# A minibinder against a TerB family tellurite resistance protein

A protein surface that mixes oily side chains with charged and polar ones poses a problem of balance. A partner can gain by covering the nonpolar parts, but it pays for each polar group that it takes out of water and leaves unpaired. The site considered here, on a TerB family tellurite resistance protein from a Myxococcales bacterium, is such a surface: mostly helical, with tryptophan, leucine and methionine lying among arginines, serines and a glutamine.

The target sequence is: MTLDDLEPHERLAFAGLVRTMVRADGVLTAAESAALSTLAREVGSLRFWRCMTEAQQALPDMEDLSDAARNVSRPPVQQWIYEVLVGMAAADGNMGEAEGRLLDWLRALWGL

The starting design, a minibinder of 69 residues, is: NEEDEELVSEETYYMISFLATLMIQNGEYDLEDFLKTVREIMPDAPDWPTIKRAAVSIFRRKLAEYLAQ

Here is the predicted structure of the unmutated complex.
């Protein structure tokens, strides 16, 4: 699955969740930088970085992020986004507590 | 300056802009730390001097805007 397979509102939620994941542990690590670069290449770099930038403006708060995530209704998209986020959280071999809480929240939201 | 920002691709511009905003919102205002992060995401960039100048311009502009709020 790529960003071309997602609808615009699904891309927004995806980008918002990725952004929230990388902020969860504070400073962007080298492992997270590499994971972002790899993800960007896999899904389409221009669209990825544009969506990431747009999400920063459109989804400033957890309330906005929560609303965006609820609007992702297609189960295959929910599963794919969740798996991408799990992969990012594991990039340095260990998952931080904040990353785990985000994933738990998302799993509960989508019934995964 | 802003002319330096126009010399990079749209892809590079959005990537730098995202990283700058991310780091600034996390309270990370050190230009050299920012440039290191940009280098890590683009380790094989063929025109680093041009990318570096754009990154400096974007980071300084965004930081000034953030601090003026």
């Amino acid at each position: 699955m790529t960003l071309d397979d997602l609808e615009p509102h699904e891309r927004l939620a995806f980008a918002g969740l990725v952004r929230t994941m990388v902020r969860a542990d504070g400073v962007l690590t080298a492992a997270e930088s590499a994971a972002l670069s790899t993800l960007a290449r896999e899904v389409g770099s221009l669209r990825f970085w544009r969506c990431m930038t747009e999400a920063q403006q459109a989804l400033p708060d957890m309330e906005d992020l929560s609303d965006a995530a609820r609007n992702v209704s297609r189960p295959p998209v929910q599963q794919w986004i969740y798996e991408v986020l799990v992969g990012m959280a594991a990039a340095d071999g260990n998952m931080g507590e904040a990353e785990g809480r985000l994933l738990d929240w998302l799993r509960a939201l989508w019934g995964l | 300056n802003e002319e330096d920002e126009e010399l990079v691709s749209e892809e590079t511009y959005y990537m730098i802009s995202f990283l700058a905003t991310l780091m600034i919102q996390n309270g990370e205002y050190d230009l050299e730390d920012f440039l290191k992060t940009v280098r890590e995401i683009m380790p094989d960039a063929p025109d680093w001097p041009t990318i570096k100048r754009a990154a400096v311009s974007i980071f300084r502009r965004k930081l000034a805007e953030y601090l003026a709020q």

Every structure described, and every gain, loss or tie in binding, is a computational estimate rather than a measurement.

The binder meets the target chiefly through its second helix. Its Y14, M15 and F18 gather around target W49, flanked on one side by its E10 and E11 and on the other by its T21, L22, Q25 and N26. The following loop and third helix add further contacts. Each variant makes one edit to the running best, initially the starting design.

The T21I variant's predicted affinity for the target decreases. Binder T21, in the second helix, rests against target Q56, as does the isoleucine, while binder E28 loses its contact with target V27. Isoleucine keeps threonine's branching but is larger and lacks the hydroxyl, which may make it a poorer neighbour for a polar amide.

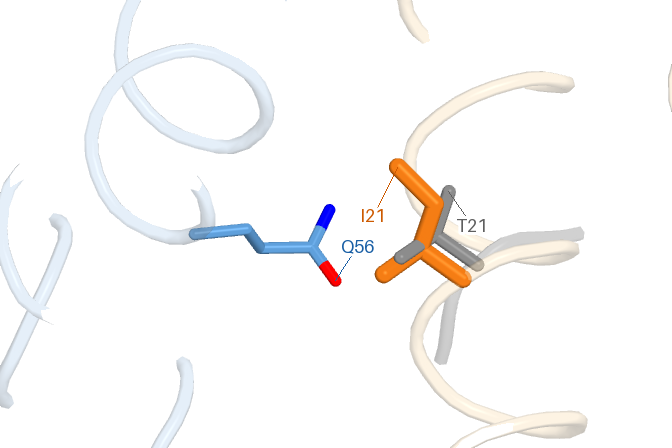
Binder edit T21I beside target Q56, with the old side chain in gray, the new one in orange and the target's residues in blue. Here and below, any dashes link polar atoms that lie close in one sampled model; the text follows the consensus of the predictions, so the two can differ.

Against the running best, Q25D likely ties on predicted binding. The hydrogen bond from binder Q25 to target R19 becomes a salt bridge, but binder F18 loses its backbone hydrogen bond to target Q56, and binder N26 its hydrogen bond to target R23. These losses may cancel the benefit of pairing charges, and glutamine stays.

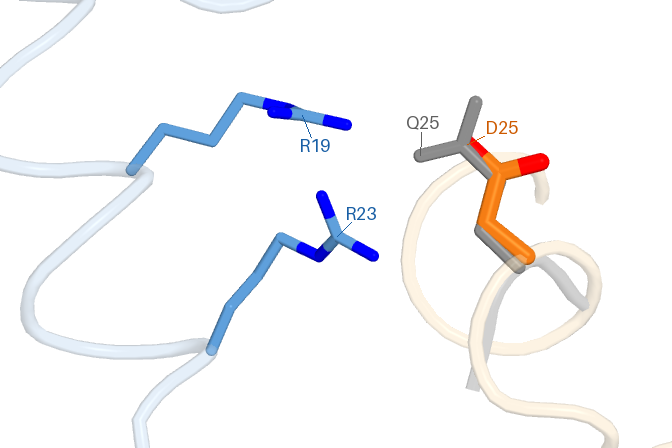
Binder edit Q25D with target R19 and R23.

Modelling of E11R against the target places it far below the running best. Binder E11, early in the second helix, lies against target S45 and L46; with arginine there, no reliable bound arrangement emerges. A longer side chain of opposite charge may be unwelcome on a target helix that already carries R50.

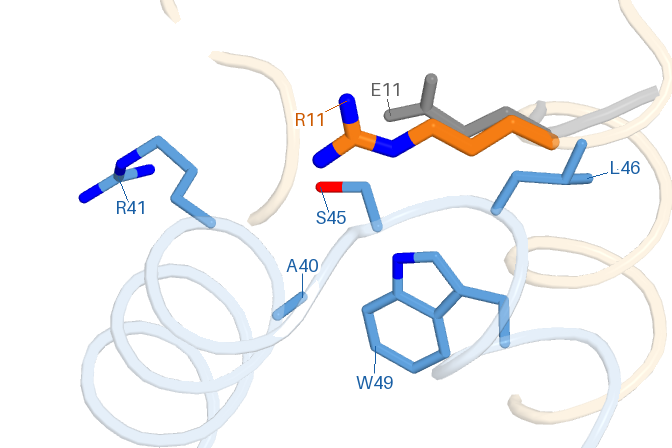
Binder edit E11R, overlaid on the earlier design's pose, with target R41, S45, L46 and W49.

For the F18L variant, the computed binding affinity declines sharply. Binder F18 sits mid-helix among target R19, W49, M52 and Q56, and the leucine variant cannot be placed on the target with confidence. Leucine is also hydrophobic, so the result suggests that this spot needs the breadth and flat face of the ring.

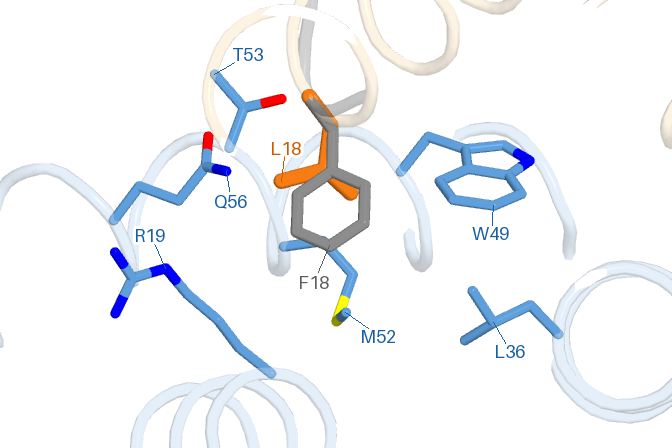
Binder edit F18L, overlaid on the earlier design's pose, with target R19, W49, M52 and Q56.

Predicted binding to the target after N26Q is improved. At the end of the second helix, binder N26 forms hydrogen bonds to target R23 and the backbone of target G26, whereas glutamine keeps only the bond to G26. Its extra methylene may let the amide reach that loop with less strain, though the contacts alone do not explain the gain. N26Q is carried forward.

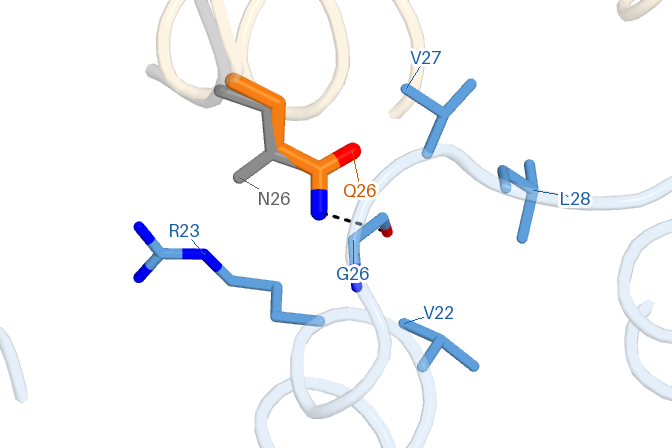
Binder edit N26Q with target R23, G26 and V27.

As for E28L, the binder is expected to end up binding better. Position 28 lies in the loop after the second helix and touches target V27 both before and after the edit. A valine side chain offers a carboxylate no polar partner, so leucine probably makes the same contact at a lower cost in shed water. E28L joins N26Q in the running best.

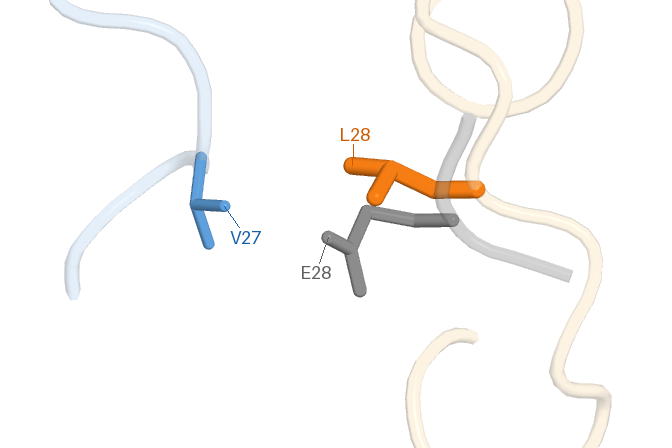
Binder edit E28L beside target V27.

The F18R variant's modelled affinity for the target decreases steeply. Where the binder's phenylalanine nestles against target W49 and M52, arginine yields no dependable complex. It would bring a positive charge into a largely nonpolar spot, and close to target R19, either of which could account for the loss.

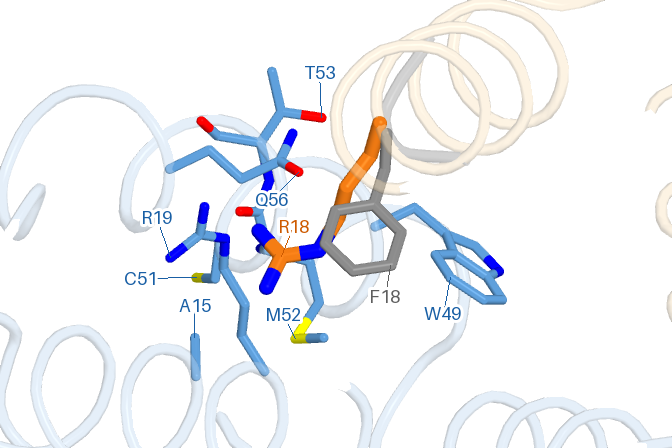
Binder edit F18R, overlaid on the earlier design's pose, with target R19, W49, M52 and Q56.

Against the running best, F18Y likely loses on predicted binding, and by a wide margin. The tyrosine still meets target W49, M52 and Q56, and makes a backbone hydrogen bond to Q56. However, the ring's contact with target R19 disappears, as does the backbone hydrogen bond that binder L22 makes to Q56 in the running best. Taken with the leucine and arginine results, this suggests a site so closely matched to phenylalanine that even an added hydroxyl disturbs it.

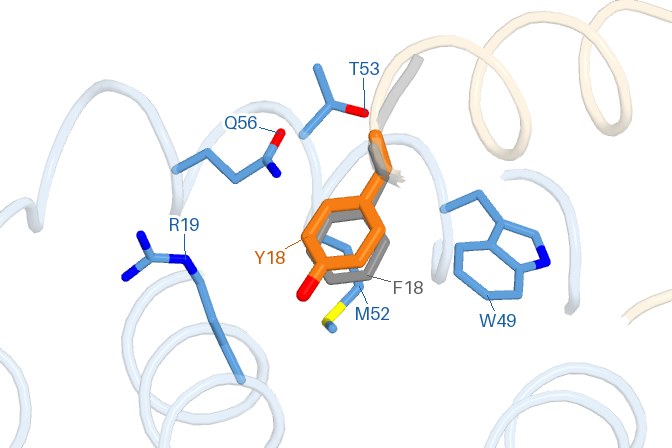
Binder edit F18Y among target R19, W49, M52, T53 and Q56.

Computation places T37A below the running best. Binder T37, in the third helix, only grazes target L28 and S33, and alanine makes no consistent contact. So slight a contact hardly explains the decline, although threonine may help fill the rim of the interface or support neighbouring binder side chains.

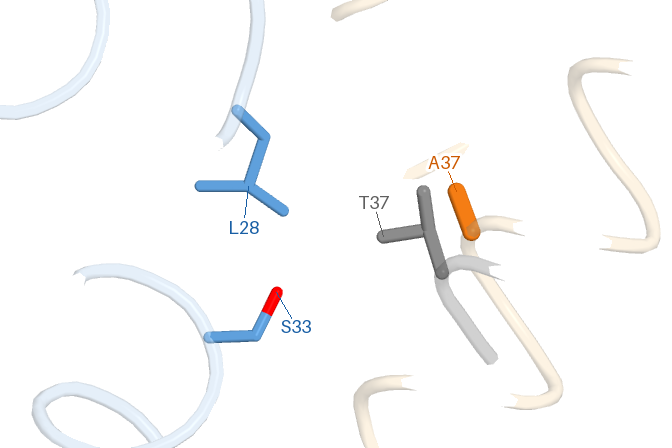
Binder edit T37A with target L28 and S33.

For the L28M variant, the predicted binding affinity holds steady. Methionine in the binder's loop leans on target V27 just as leucine does. The tie fits the idea that this contact rewards nonpolar character without demanding one exact shape. Leucine is retained.

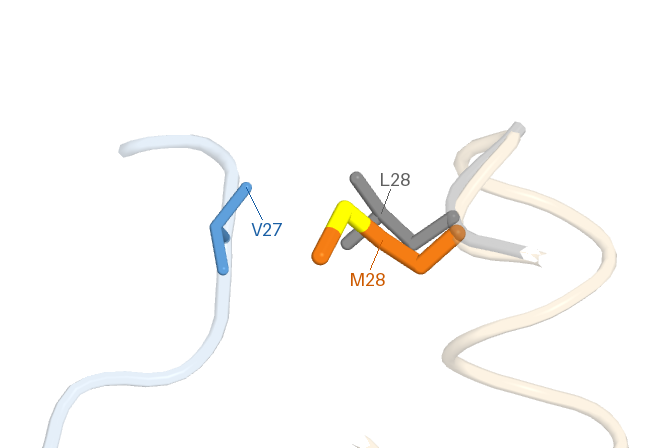
Binder edit L28M beside target V27.

Modelled binding to the target after E11L is greatly reduced. In the running best, binder E11 forms a hydrogen bond with target S45 as well as lying against S45 and L46. Leucine keeps that packing and also reaches target W49, but its side chain cannot accept a hydrogen bond. The added nonpolar contact apparently falls well short of replacing the carboxylate.

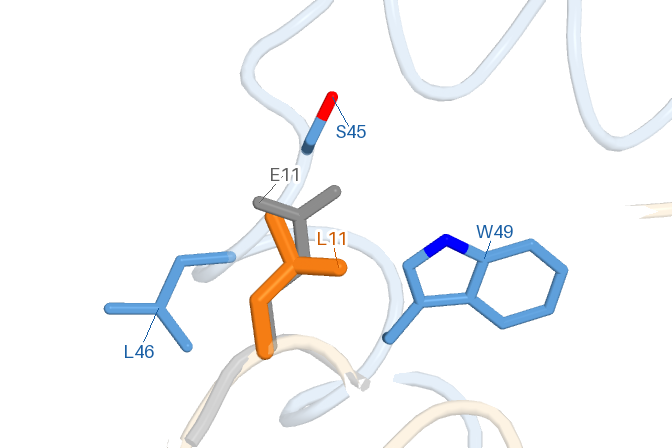
Binder edit E11L with target S45, L46 and W49.

As for Q25E, the binder is predicted to bind about as well as before. Glutamate turns the hydrogen bond with target R19 into a salt bridge. Meanwhile the backbone hydrogen bond to target Q56 passes from binder L22 to binder F18, and L22 gains contact with target V22. As with aspartate, the charge brings no net advantage, perhaps because it is harder to draw out of water. Glutamine stays.

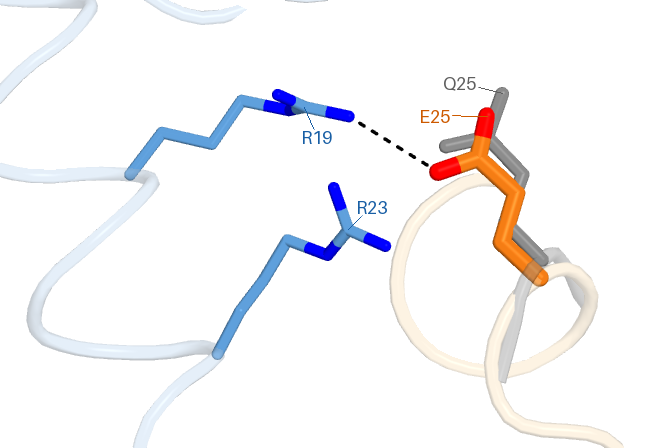
Binder edit Q25E with target R19 and R23.

The L22I variant's computed affinity for the target decreases greatly. Binder L22, in the second helix, lies along target R23. Isoleucine preserves this contact and adds target V22, but the backbone hydrogen bond to target Q56 is lost. The two residues are isomers, so shape is the likely cause: a branch next to the backbone may alter how the helix seats on the target.

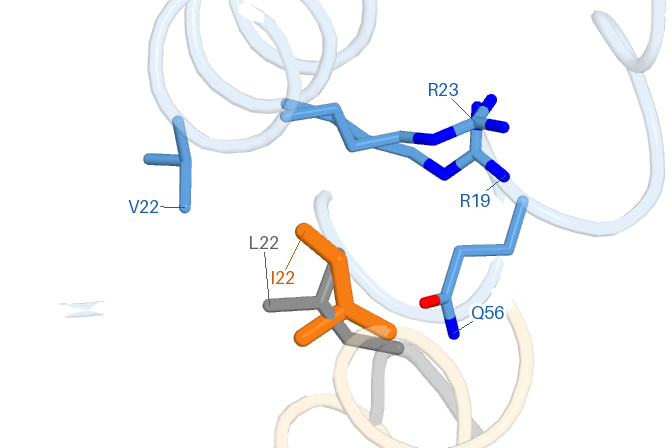
Binder edit L22I with target R19, V22, R23 and Q56.

Against the running best, E11W is predicted to lose heavily on binding. The edit removes the carboxylate that bonds to target S45, and the variant finds no trustworthy position on the target. The bulk of the indole may contribute, but arginine, leucine and tryptophan all fare badly here, which points to the missing glutamate as the common cause.

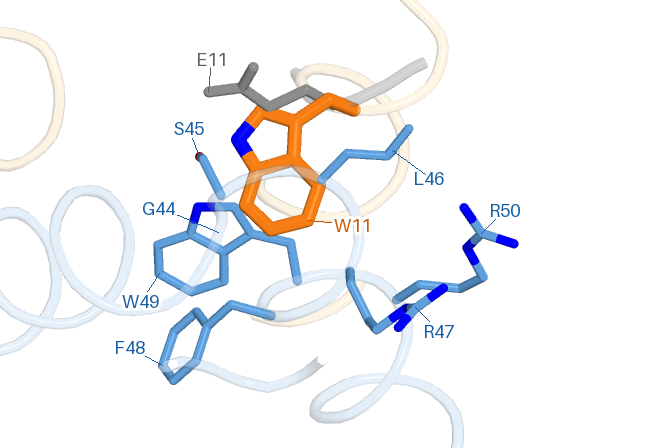
Binder edit E11W, overlaid on the earlier design's pose, with target S45, L46, W49 and R50.

Modelling of M15N places it far below the running best. Binder M15 lies against target W49 from the second helix, and with asparagine the bound arrangement becomes uncertain. Methionine's flexible, polarizable side chain suits an aromatic surface, whereas a short polar amide probably cannot cover it.

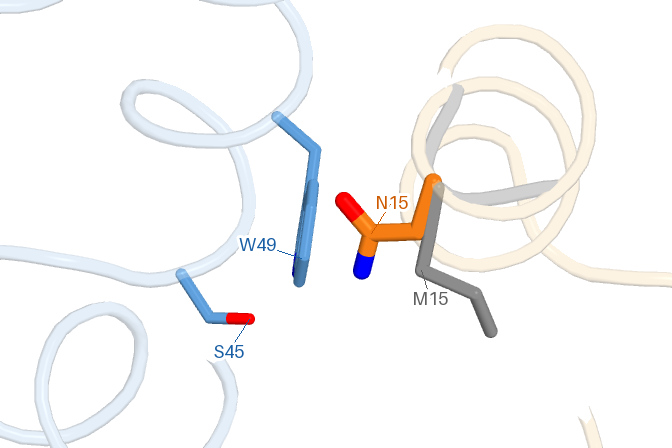
Binder edit M15N, overlaid on the earlier design's pose, with target S45 and W49.

For the Q25A variant, the expected binding affinity declines steeply. Alanine gives up the hydrogen bond to target R19 and has no lasting contact of its own. This puts the earlier ties in perspective: glutamine, aspartate and glutamate all engage the arginine, so a polar partner seems to matter a great deal even though its charge matters little.

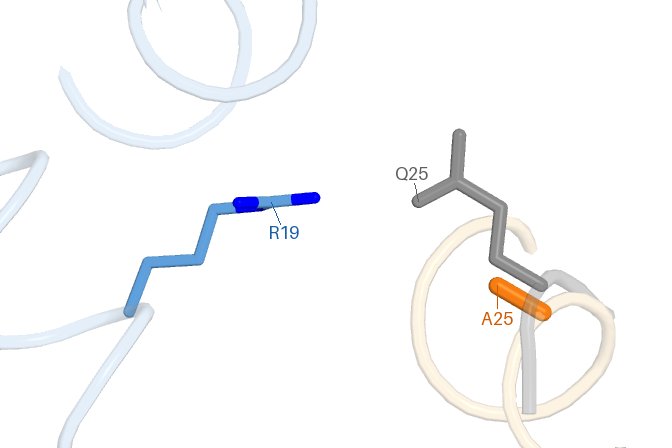
Binder edit Q25A beside target R19.

Predicted binding to the target after I41V is improved. In the running best, binder I41 in the third helix touches target S33 and W49 and makes a backbone hydrogen bond to target S37. Valine does the same, so the contacts leave the gain unexplained; possibly the smaller side chain fits more comfortably. I41V is carried forward with N26Q and E28L.

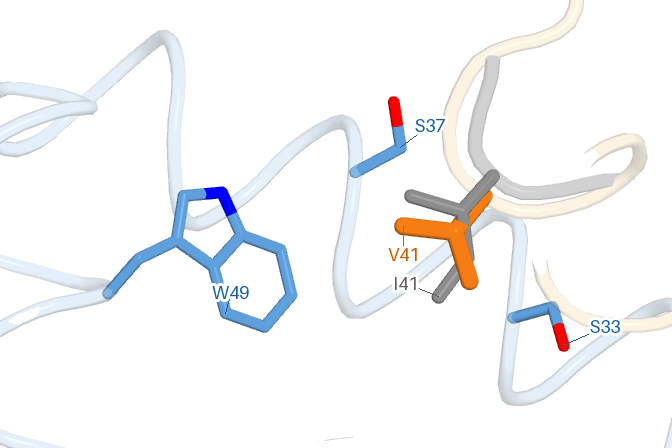
Binder edit I41V with target S33, S37 and W49.

As for T21I, now made in this updated running best, the binder is expected to end up binding worse. Either residue again rests against target Q56. The same result in two backgrounds strengthens the inference that the smaller, more polar threonine suits this spot.

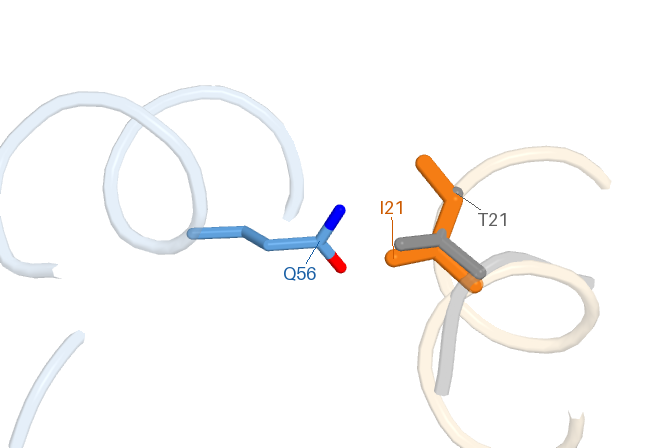
Binder edit T21I beside target Q56.

The P43V variant's predicted affinity for the target is maintained. Binder P43, in the loop after the third helix, merely brushes target S37, and valine does no more. The position seems too peripheral for this exchange to matter, and proline stays.

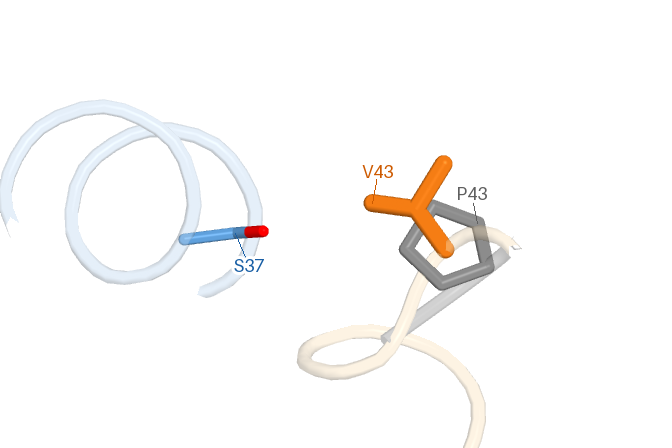
Binder edit P43V beside target S37.

The best design overall combines N26Q, E28L and I41V. It is predicted to bind far better than the starting design, and its interface is modelled with confidence.

Its sequence is: NEEDEELVSEETYYMISFLATLMIQQGLYDLEDFLKTVREVMPDAPDWPTIKRAAVSIFRRKLAEYLAQ

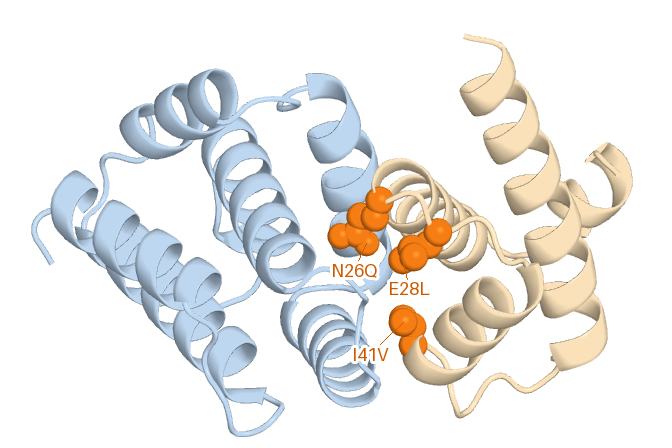
The whole final complex, with the target in pale blue, the binder in pale orange and the side chains that differ from the start as orange spheres.

The predictions favor a binder that covers target W49 and its neighbours with closely fitted nonpolar side chains from one helix: methionine at position 15 and phenylalanine at 18, followed by leucine at 22 against target R23. Binder Y14 also lies across W49, and binder E10 pairs with target R50, though no variant tests either. Around this core they favor polar partners: glutamate at 11 for target S45, threonine at 21 beside target Q56, and an amide or carboxylate at 25 for target R19.

Toward the edges, the predictions favor glutamine at binder position 26 to reach the backbone of target G26, leucine or methionine at 28 against target V27, threonine over alanine at 37, and valine over isoleucine at 41. They disfavor trading the polar partners for hydrocarbon, placing arginine at 11 or 18, and putting a short amide at 15. Even edits that look conservative, such as F18Y and L22I, carry a large predicted cost in the core of this interface.